Scientist: The target is dephospho-CoA kinase from Candidatus Giovannonibacteria, possibly just one domain of it, and the binder is a helical miniprotein of 89 residues.

Target sequence: MILIGLLGEKRSGKGTFINFLAEFAKPKHVGRIRSVDVLYETLKIWGIDATRKNLIKLTVAMDGAYGKGTLTEAVRQRIVKDNSDIVIFDGVRWPTDEKLIRSFGKNLIVYVTANPETRWKRGLTAGEKVGEDKATFEEFLKEEKAKTEEFIPDIGSRADFKIVNEGTLENYKKEAQKFCENFLNN

Starting binder: SEEEEEEKELDKIFELAVPLWLDDDYLDEKGAEIKSYTSDEEERKEVEELKKKIKKERAEGNIKEAQKLVRELLRLFFKVVDKFDKEEQ

Folding the sequences together gives this model.
């Protein structure tokens, strides 16, 4: 089993990469895991609403009671129990995520990125959500800096493969195919 | 009241968490997480100032003061999350 950490800024194209990876990896099975799914399932079992406040309460309380890395260990167990040939850790954000991925015997980090202007423009053409689809470029940069910017470039600098998603969908598909040929088949 | 019971519940959760948040790497990651919920420059600055004060007090052996500052940071965490949720509806 190979563990792939998927890293990328908002609207960089991570979901599209997953779809291409699943296509090119055939007949290998591709699984997908997110850290937050562990928290959602836990709260669901106990009949507690999965509000953001409750997710944070759960994490803070469990780490406090059992030590740092309690969620990380739960995610590790989920990865270990996954029967897929390839497991994608979807949404690398934190140094703890990077450390978890690198702790596996066969692991990779893939960084999907695009220029901020390109990502901003993708939001404008999507036209679906209040605020995001009508923000000025300056507003977009301010919000993005606030949310997740701190660690993505740093972790990305250590990624095993980087895709700059600025071109056509066809070009992106060729980059994903190159990744599979270089790292999964060869 | 419901508000008093919620405050008591959070205080109990905070007591469990406080010793762990004295760890530098954990504190740094949690500080970044708190900042990810706010674009308010004053709140973002407060997170960084609290982090610096916590590290300083711990390094000087003032553990009770460091823990008090961690509680302040935890209160800020839930404040910015509540505000974030209201803005997103």
């Amino acid at each position: 089993m190979i563990l792939i950490g998927l890293l990328g800024e908002k609207r960089s194209g991570k979901g599209t990469f997953i779809n291409f990876l699943a296509e090119f990896a055939k007949p290998k099975h591709v699984g997908r895991i997110r850290s937050v799914d562990v928290l959602y399932e836990t709260l669901k079992i106990w009949g507690i609403d999965a509000t953001r406040k409750n997710l944070i309460k759960l994490t803070v309380a469990m780490d406090g009671a059992y030590g740092k890395g309690t969620l990380t260990e739960a995610v590790r167990q989920r990865i270990v129990k996954d029967n897929s040939d390839i497991v994608i850790f979807d949404g690398v954000r934190w140094p703890t995520d990077e450390k978890l991925i690198r702790s596996f015997g066969k692991n990779l980090i893939v960084y999907v990125t695009a220029n901020p202007e390109t990502r901003w423009k993708r939001g404008l053409t999507a036209g679906e959500k209040v605020g995001e689809d009508k923000a000025t470029f300056e507003e977009f940069l301010k919000e993005e800096k606030a949310k997740t910017e701190e660690f993505i470039p740093d972790i990305g600098s250590r990624a095993d493969f980087k895709i700059v998603n600025e071109g056509t969908l066809e070009n992106y598909k060729k980059e994903a195919q190159k990744f599979c040929e270089n790292f999964l088949n060869n | 009241s419901e508000e008093e019971e919620e405050e008591k519940e959070l205080d109990k959760i905070f007591e469990l968490a406080v010793p762990l948040w004295l760890d530098d790497d954990y504190l740094d990651e949690k500080g970044a997480e708190i900042k990810s919920y706010t674009s308010d420059e004053e709140e973002r600055k407060e997170v960084e100032e609290l982090k610096k004060k916590i590290k300083k007090e711990r390094a000087e052996g003032n553990i009770k003061e460091a823990q008090k500052l961690v509680r302040e940071l935890l209160r800020l965490f839930f404040k910015v999350v509540d505000k974030f949720d209201k803005e997103e509806q």

Where is the site?

Colleague: It spans the target's helical residues from R52 to A65, the loop at G67 and K68, and the stretches R93 to T96 and K145 to F151. All the structures and binding effects we discuss are computed, not measured.

Scientist: Each trial makes replacements in the binder and is compared with the incumbent, the best design so far. Would you keep the L20E variant or drop it?

Colleague: Keep it; predicted binding improves. On helix 1, L20 rests against the target's D63 and K68. Glutamate instead lies against G67 and hydrogen-bonds to the backbone of K68, so a polar group probably suits this loop. L20E joins the incumbent.

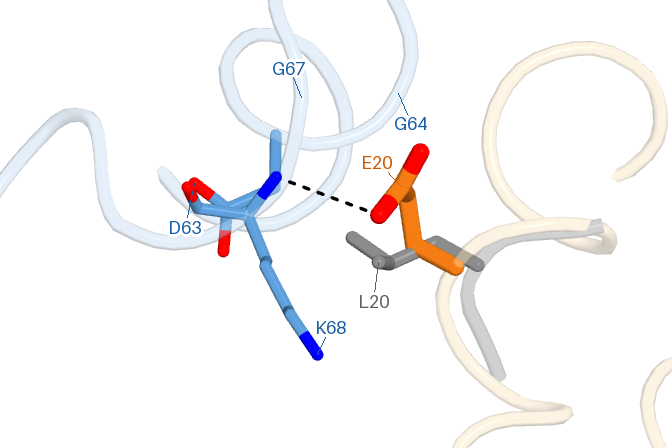
L20E beside the target's D63, G64, G67 and K68, with the old side chain gray, the new one orange and target residues blue. In every panel, a dashed line is a polar contact in that particular model; the discussion ignores those that don't recur across predictions.

Scientist: Give me a call on L10N: keep, cut, or indifferent?

Colleague: Cut; modelled binding worsens. L10, also on helix 1, leans on the target's K57, which asparagine only grazes. Leucine may make a better partner for lysine's hydrocarbon stem, and it generally favors helices more.

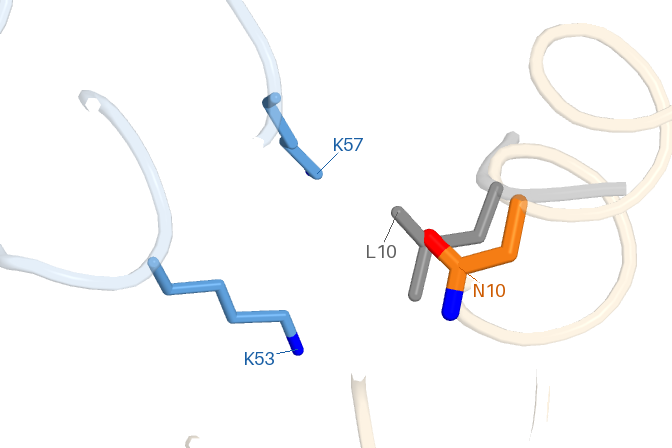
L10N with the target's K53 and K57.

Scientist: Might L10N together with D25E be expected to bind more poorly?

Colleague: Yes, poorer binding is expected. On helix 2, D25 has no lasting target contact, while the longer glutamate forms a salt bridge with the target's K99. But N10 again hardly reaches K57, and the binder's I13 loses the target's A61. The new bridge does not rescue the pair.

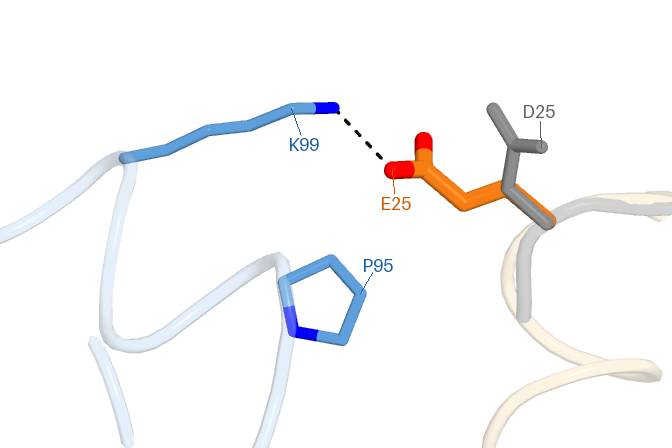
D25E with the target's P95 and K99.

Scientist: Keep or drop E6D with L69F?

Colleague: Either way; predicted binding hardly shifts. Aspartate preserves the salt bridge from helix 1 to the target's K53, and position 69, on helix 4, makes no regular target contact with either side chain. The incumbent stays.

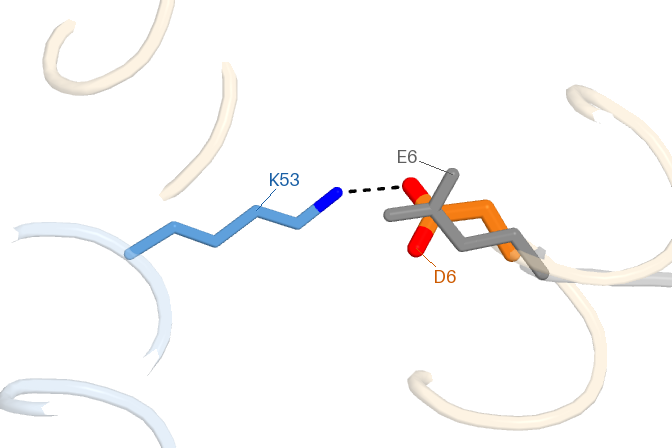
E6D with the target's K53.

Scientist: What's your call on F14I with K83E?

Colleague: Keep; computed binding improves. Neither position, on helices 1 and 4 respectively, holds a target contact before or after. Elsewhere, the binder's E20 gains a salt bridge with the target's K68, and its F78 trades the target's K53 for V60. The effect may be indirect, and I can't credit either replacement alone. Both join L20E in the incumbent.

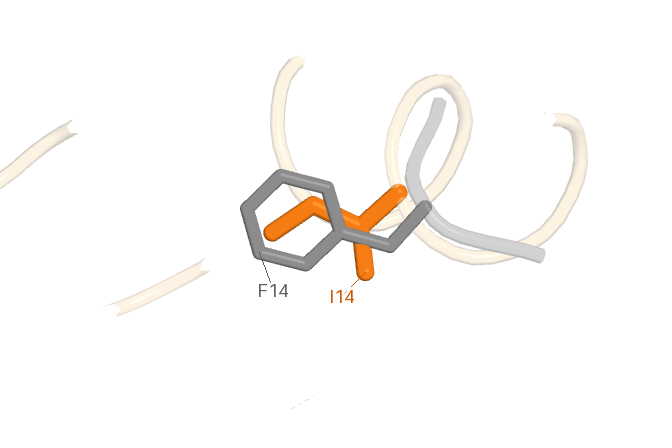
F14I, with no target residue close enough to be drawn.

Scientist: Should I expect weaker binding from I13A?

Colleague: Yes, that is the prediction. I13 on helix 1 fits against the target's K57, V60 and A61, whereas alanine just brushes K57 and V60. The binder's F78 also loses V60. A lone methyl group seems too small to cover this hydrophobic patch.

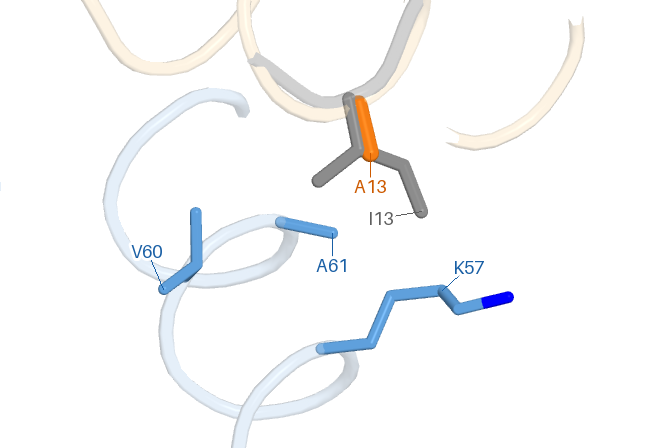
I13A with the target's K57, V60 and A61.

Scientist: Would you keep or drop E20R with A32I?

Colleague: Drop it; predicted binding suffers badly. Arginine lies against the target's D63 and G67, giving up the hydrogen bond and salt bridge to K68. On helix 2, isoleucine adds the target's W94 to alanine's contacts with E150 and F151, but the binder's E29 loses its hydrogen bonds to the target's T96. Charge reversal, crowding or both could be responsible.

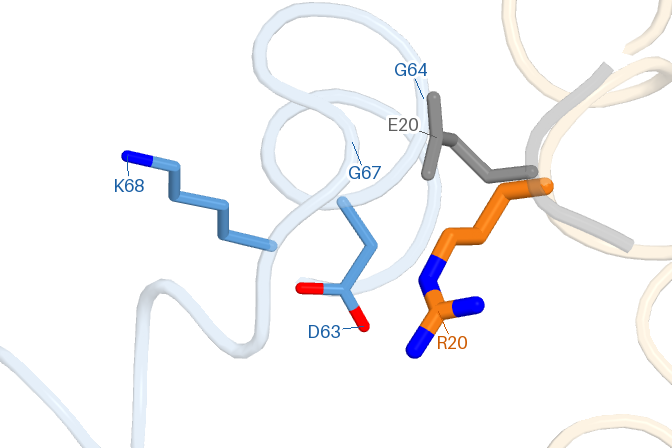
E20R with the target's D63, G64, G67 and K68.

Scientist: Y26E with F77M: keep, cut, or indifferent?

Colleague: Cut; modelled binding worsens sharply. Y26 on helix 2 hydrogen-bonds to the target's D63 and rests against K68. Glutamate loses that bond and forms a salt bridge with K68, while the binder's E20 loses its own, so the acids may be competing. On helix 4, methionine retains phenylalanine's contact with the target's I56, though that doesn't prove it harmless.

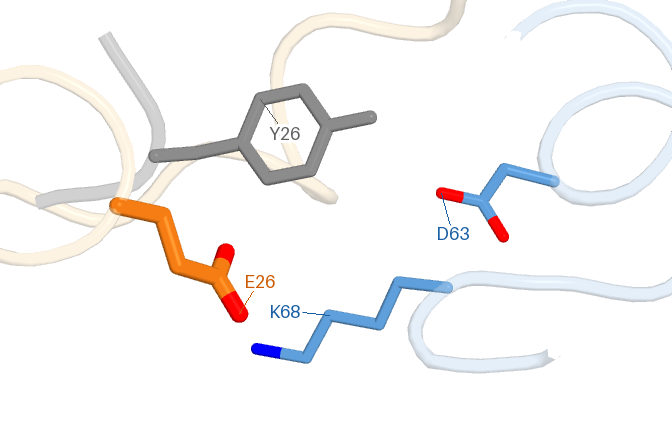
Y26E with the target's D63 and K68.

Scientist: Might L10N bind more poorly on the current incumbent?

Colleague: Yes, poorer binding is expected here too. L10 now only skims the target's K57, and asparagine skims K53 and K57, so direct contacts explain little. The binder's I13 loses A61, its F78 loses I56, and its E20 loses the bridge to K68. Perhaps leucine helps keep helix 1 seated.

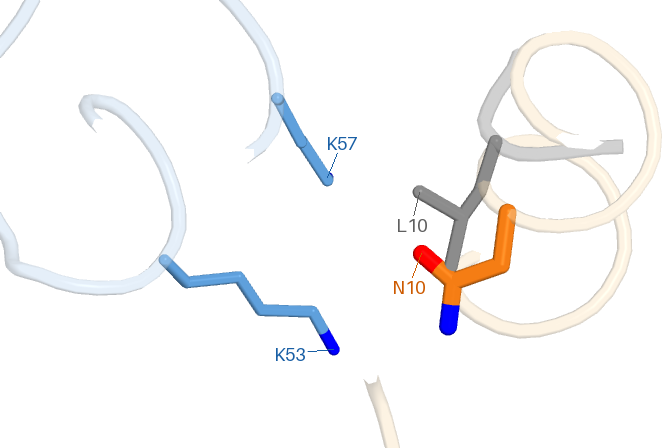
L10N with the target's K53 and K57.

Scientist: Is L74M one to keep or drop?

Colleague: Either way; computed binding is about level. L74 on helix 4 sits against the target's V60, which methionine scarcely reaches. The binder's F78 shifts from V60 to K53, and its E20 loses the K68 salt bridge, so that bridge alone doesn't seem to decide outcomes. The incumbent keeps leucine.

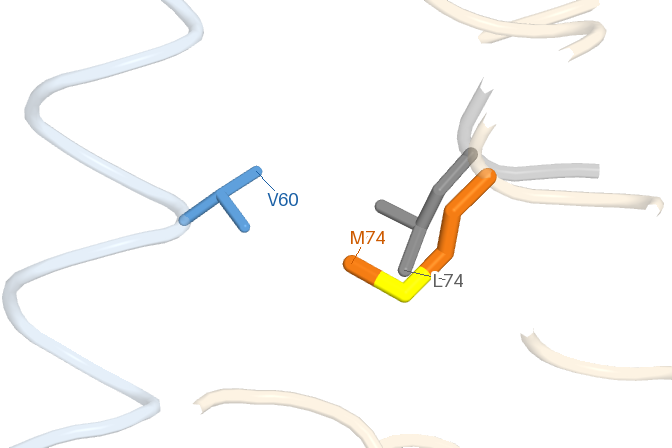
L74M with the target's V60.

Scientist: Give me a call on D28F with E41W.

Colleague: Cut; predicted binding worsens. On helix 2, phenylalanine settles against the target's F151, which aspartate only brushes. Position 41, on helix 3, stays clear of the target. The contacts don't explain the decline, though swapping acids for aromatics may leave hydrophobic surface exposed.

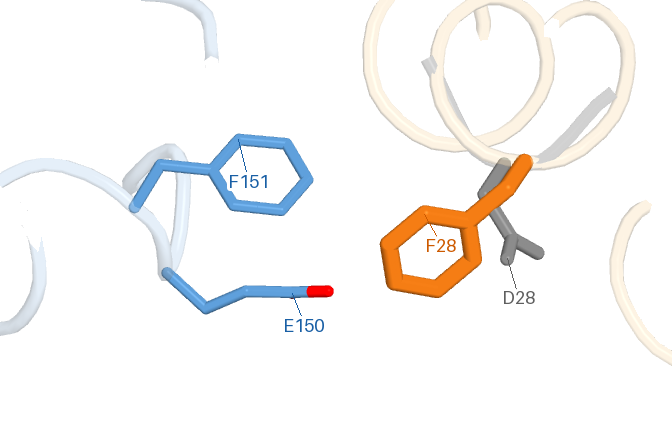
D28F with the target's E150 and F151.

Scientist: Might E6Q with A17F be expected to bind more poorly?

Colleague: Yes, much poorer binding is expected. E6 has no persistent target contact in this incumbent, and glutamine merely grazes the target's K53. Further along helix 1, A17 lightly meets the target's V60 and G64, while phenylalanine presses against G64 and A65. The binder's I13 loses V60 and A61, and its L16 loses G64. The ring may wedge the helices apart, though this pair doesn't isolate it.

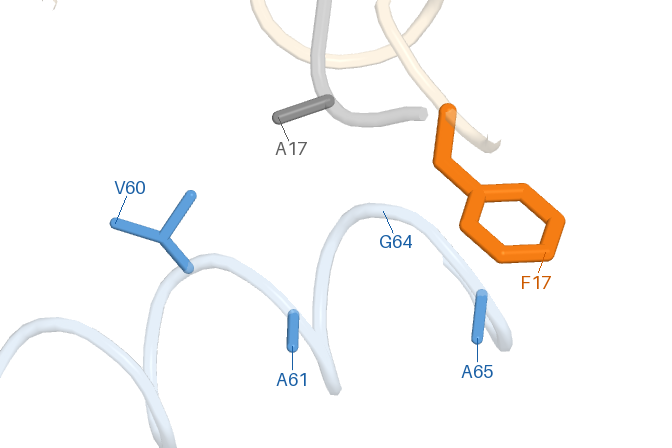
A17F with the target's V60, A61, G64 and A65.

Scientist: Would you keep L16Q with E29T, or drop it?

Colleague: Drop it; modelled binding falls steeply. On helix 1, glutamine retains leucine's contacts with the target's G64 and A65. On helix 2, E29 lies along the target's W94, P95, T96 and F151 and hydrogen-bonds to both the backbone and side chain of T96. The shorter threonine keeps only W94. That loss is the likelier cause, but making position 16 polar could contribute.

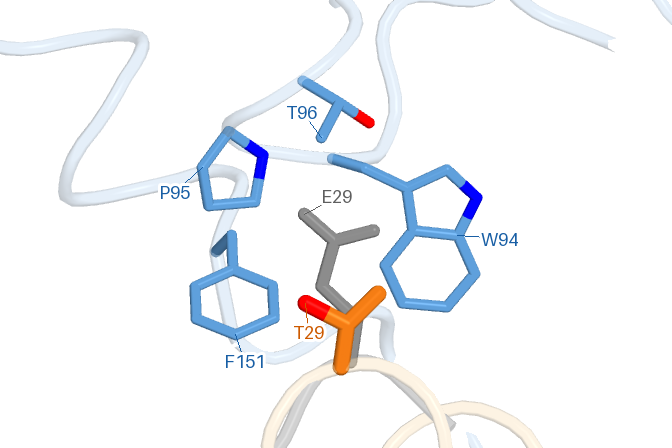
E29T with the target's W94, P95, T96 and F151.

Scientist: And your call on A17V?

Colleague: Cut; computed binding is far worse. Valine meets the target's V60 more fully than alanine does, but the binder's L16 loses A65, its E20 loses the K68 bridge, and its E29 loses close packing with T96. Together with the phenylalanine trial, this suggests little room at position 17. Valine's branching also suits a helix less well.

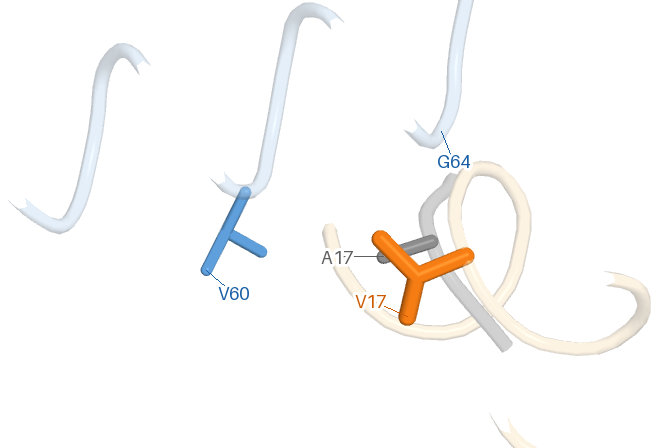
A17V with the target's V60 and G64.

Scientist: Should E20F with K35R bind more poorly?

Colleague: Yes, it is predicted to bind far more poorly. Phenylalanine covers the target's D63, G64 and G67 but cannot reproduce glutamate's polar bonds to K68. On helix 2, K35 has a salt bridge with the target's E150, whereas arginine, despite the same charge, only brushes A146. Either loss could matter.

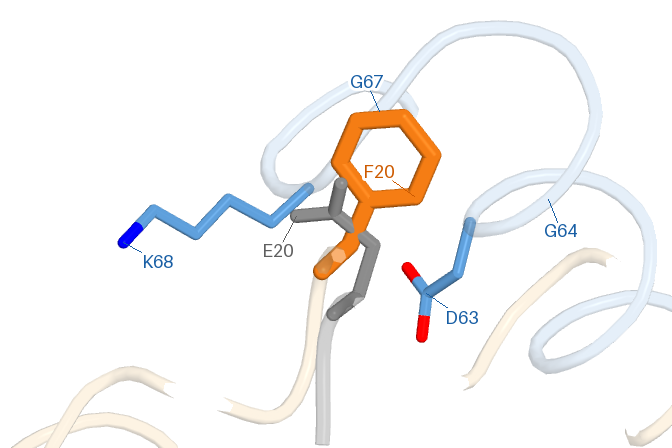
E20F with the target's D63, G64, G67 and K68.

Scientist: Which design is best overall?

Colleague: The one carrying F14I, L20E and K83E. It is predicted to bind far better than the start, and its interface is modelled with confidence.

Final binder: SEEEEEEKELDKIIELAVPEWLDDDYLDEKGAEIKSYTSDEEERKEVEELKKKIKKERAEGNIKEAQKLVRELLRLFFKVVDEFDKEEQ

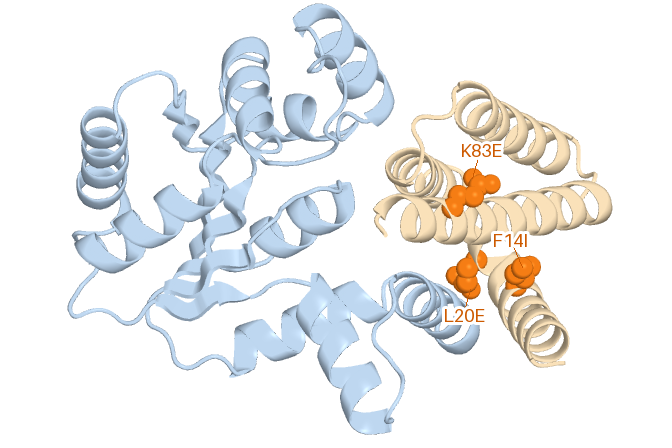
The whole final complex, with the target pale blue, the binder pale orange and side chains that differ from the start as orange spheres.

Scientist: So what does this target want from a binder?

Colleague: The predictions favor a hydrophobic center with polar edges. On binder helix 1, that means a substantial hydrophobic side chain at 13 over the target's K57, V60 and A61, leucine rather than asparagine at 10, a small alanine at 17, and glutamate at 20 facing the K68 loop.

On helix 2, they favor retaining Y26 for the target's D63, E29 for T96 and K35 for E150, although the evidence comes from paired replacements. On helix 4, the binder's L74, F77, F78 and V81 cover the target's I56 and V60, while its D82 and D85 pair with K53 and R52. Of those, only 74 and 77 are varied, and 74 tolerates methionine.

The predictions argue against shrinking position 13, enlarging 17, or giving up polar bonds at the edges. An added contact is a poor guide when neighboring residues lose theirs.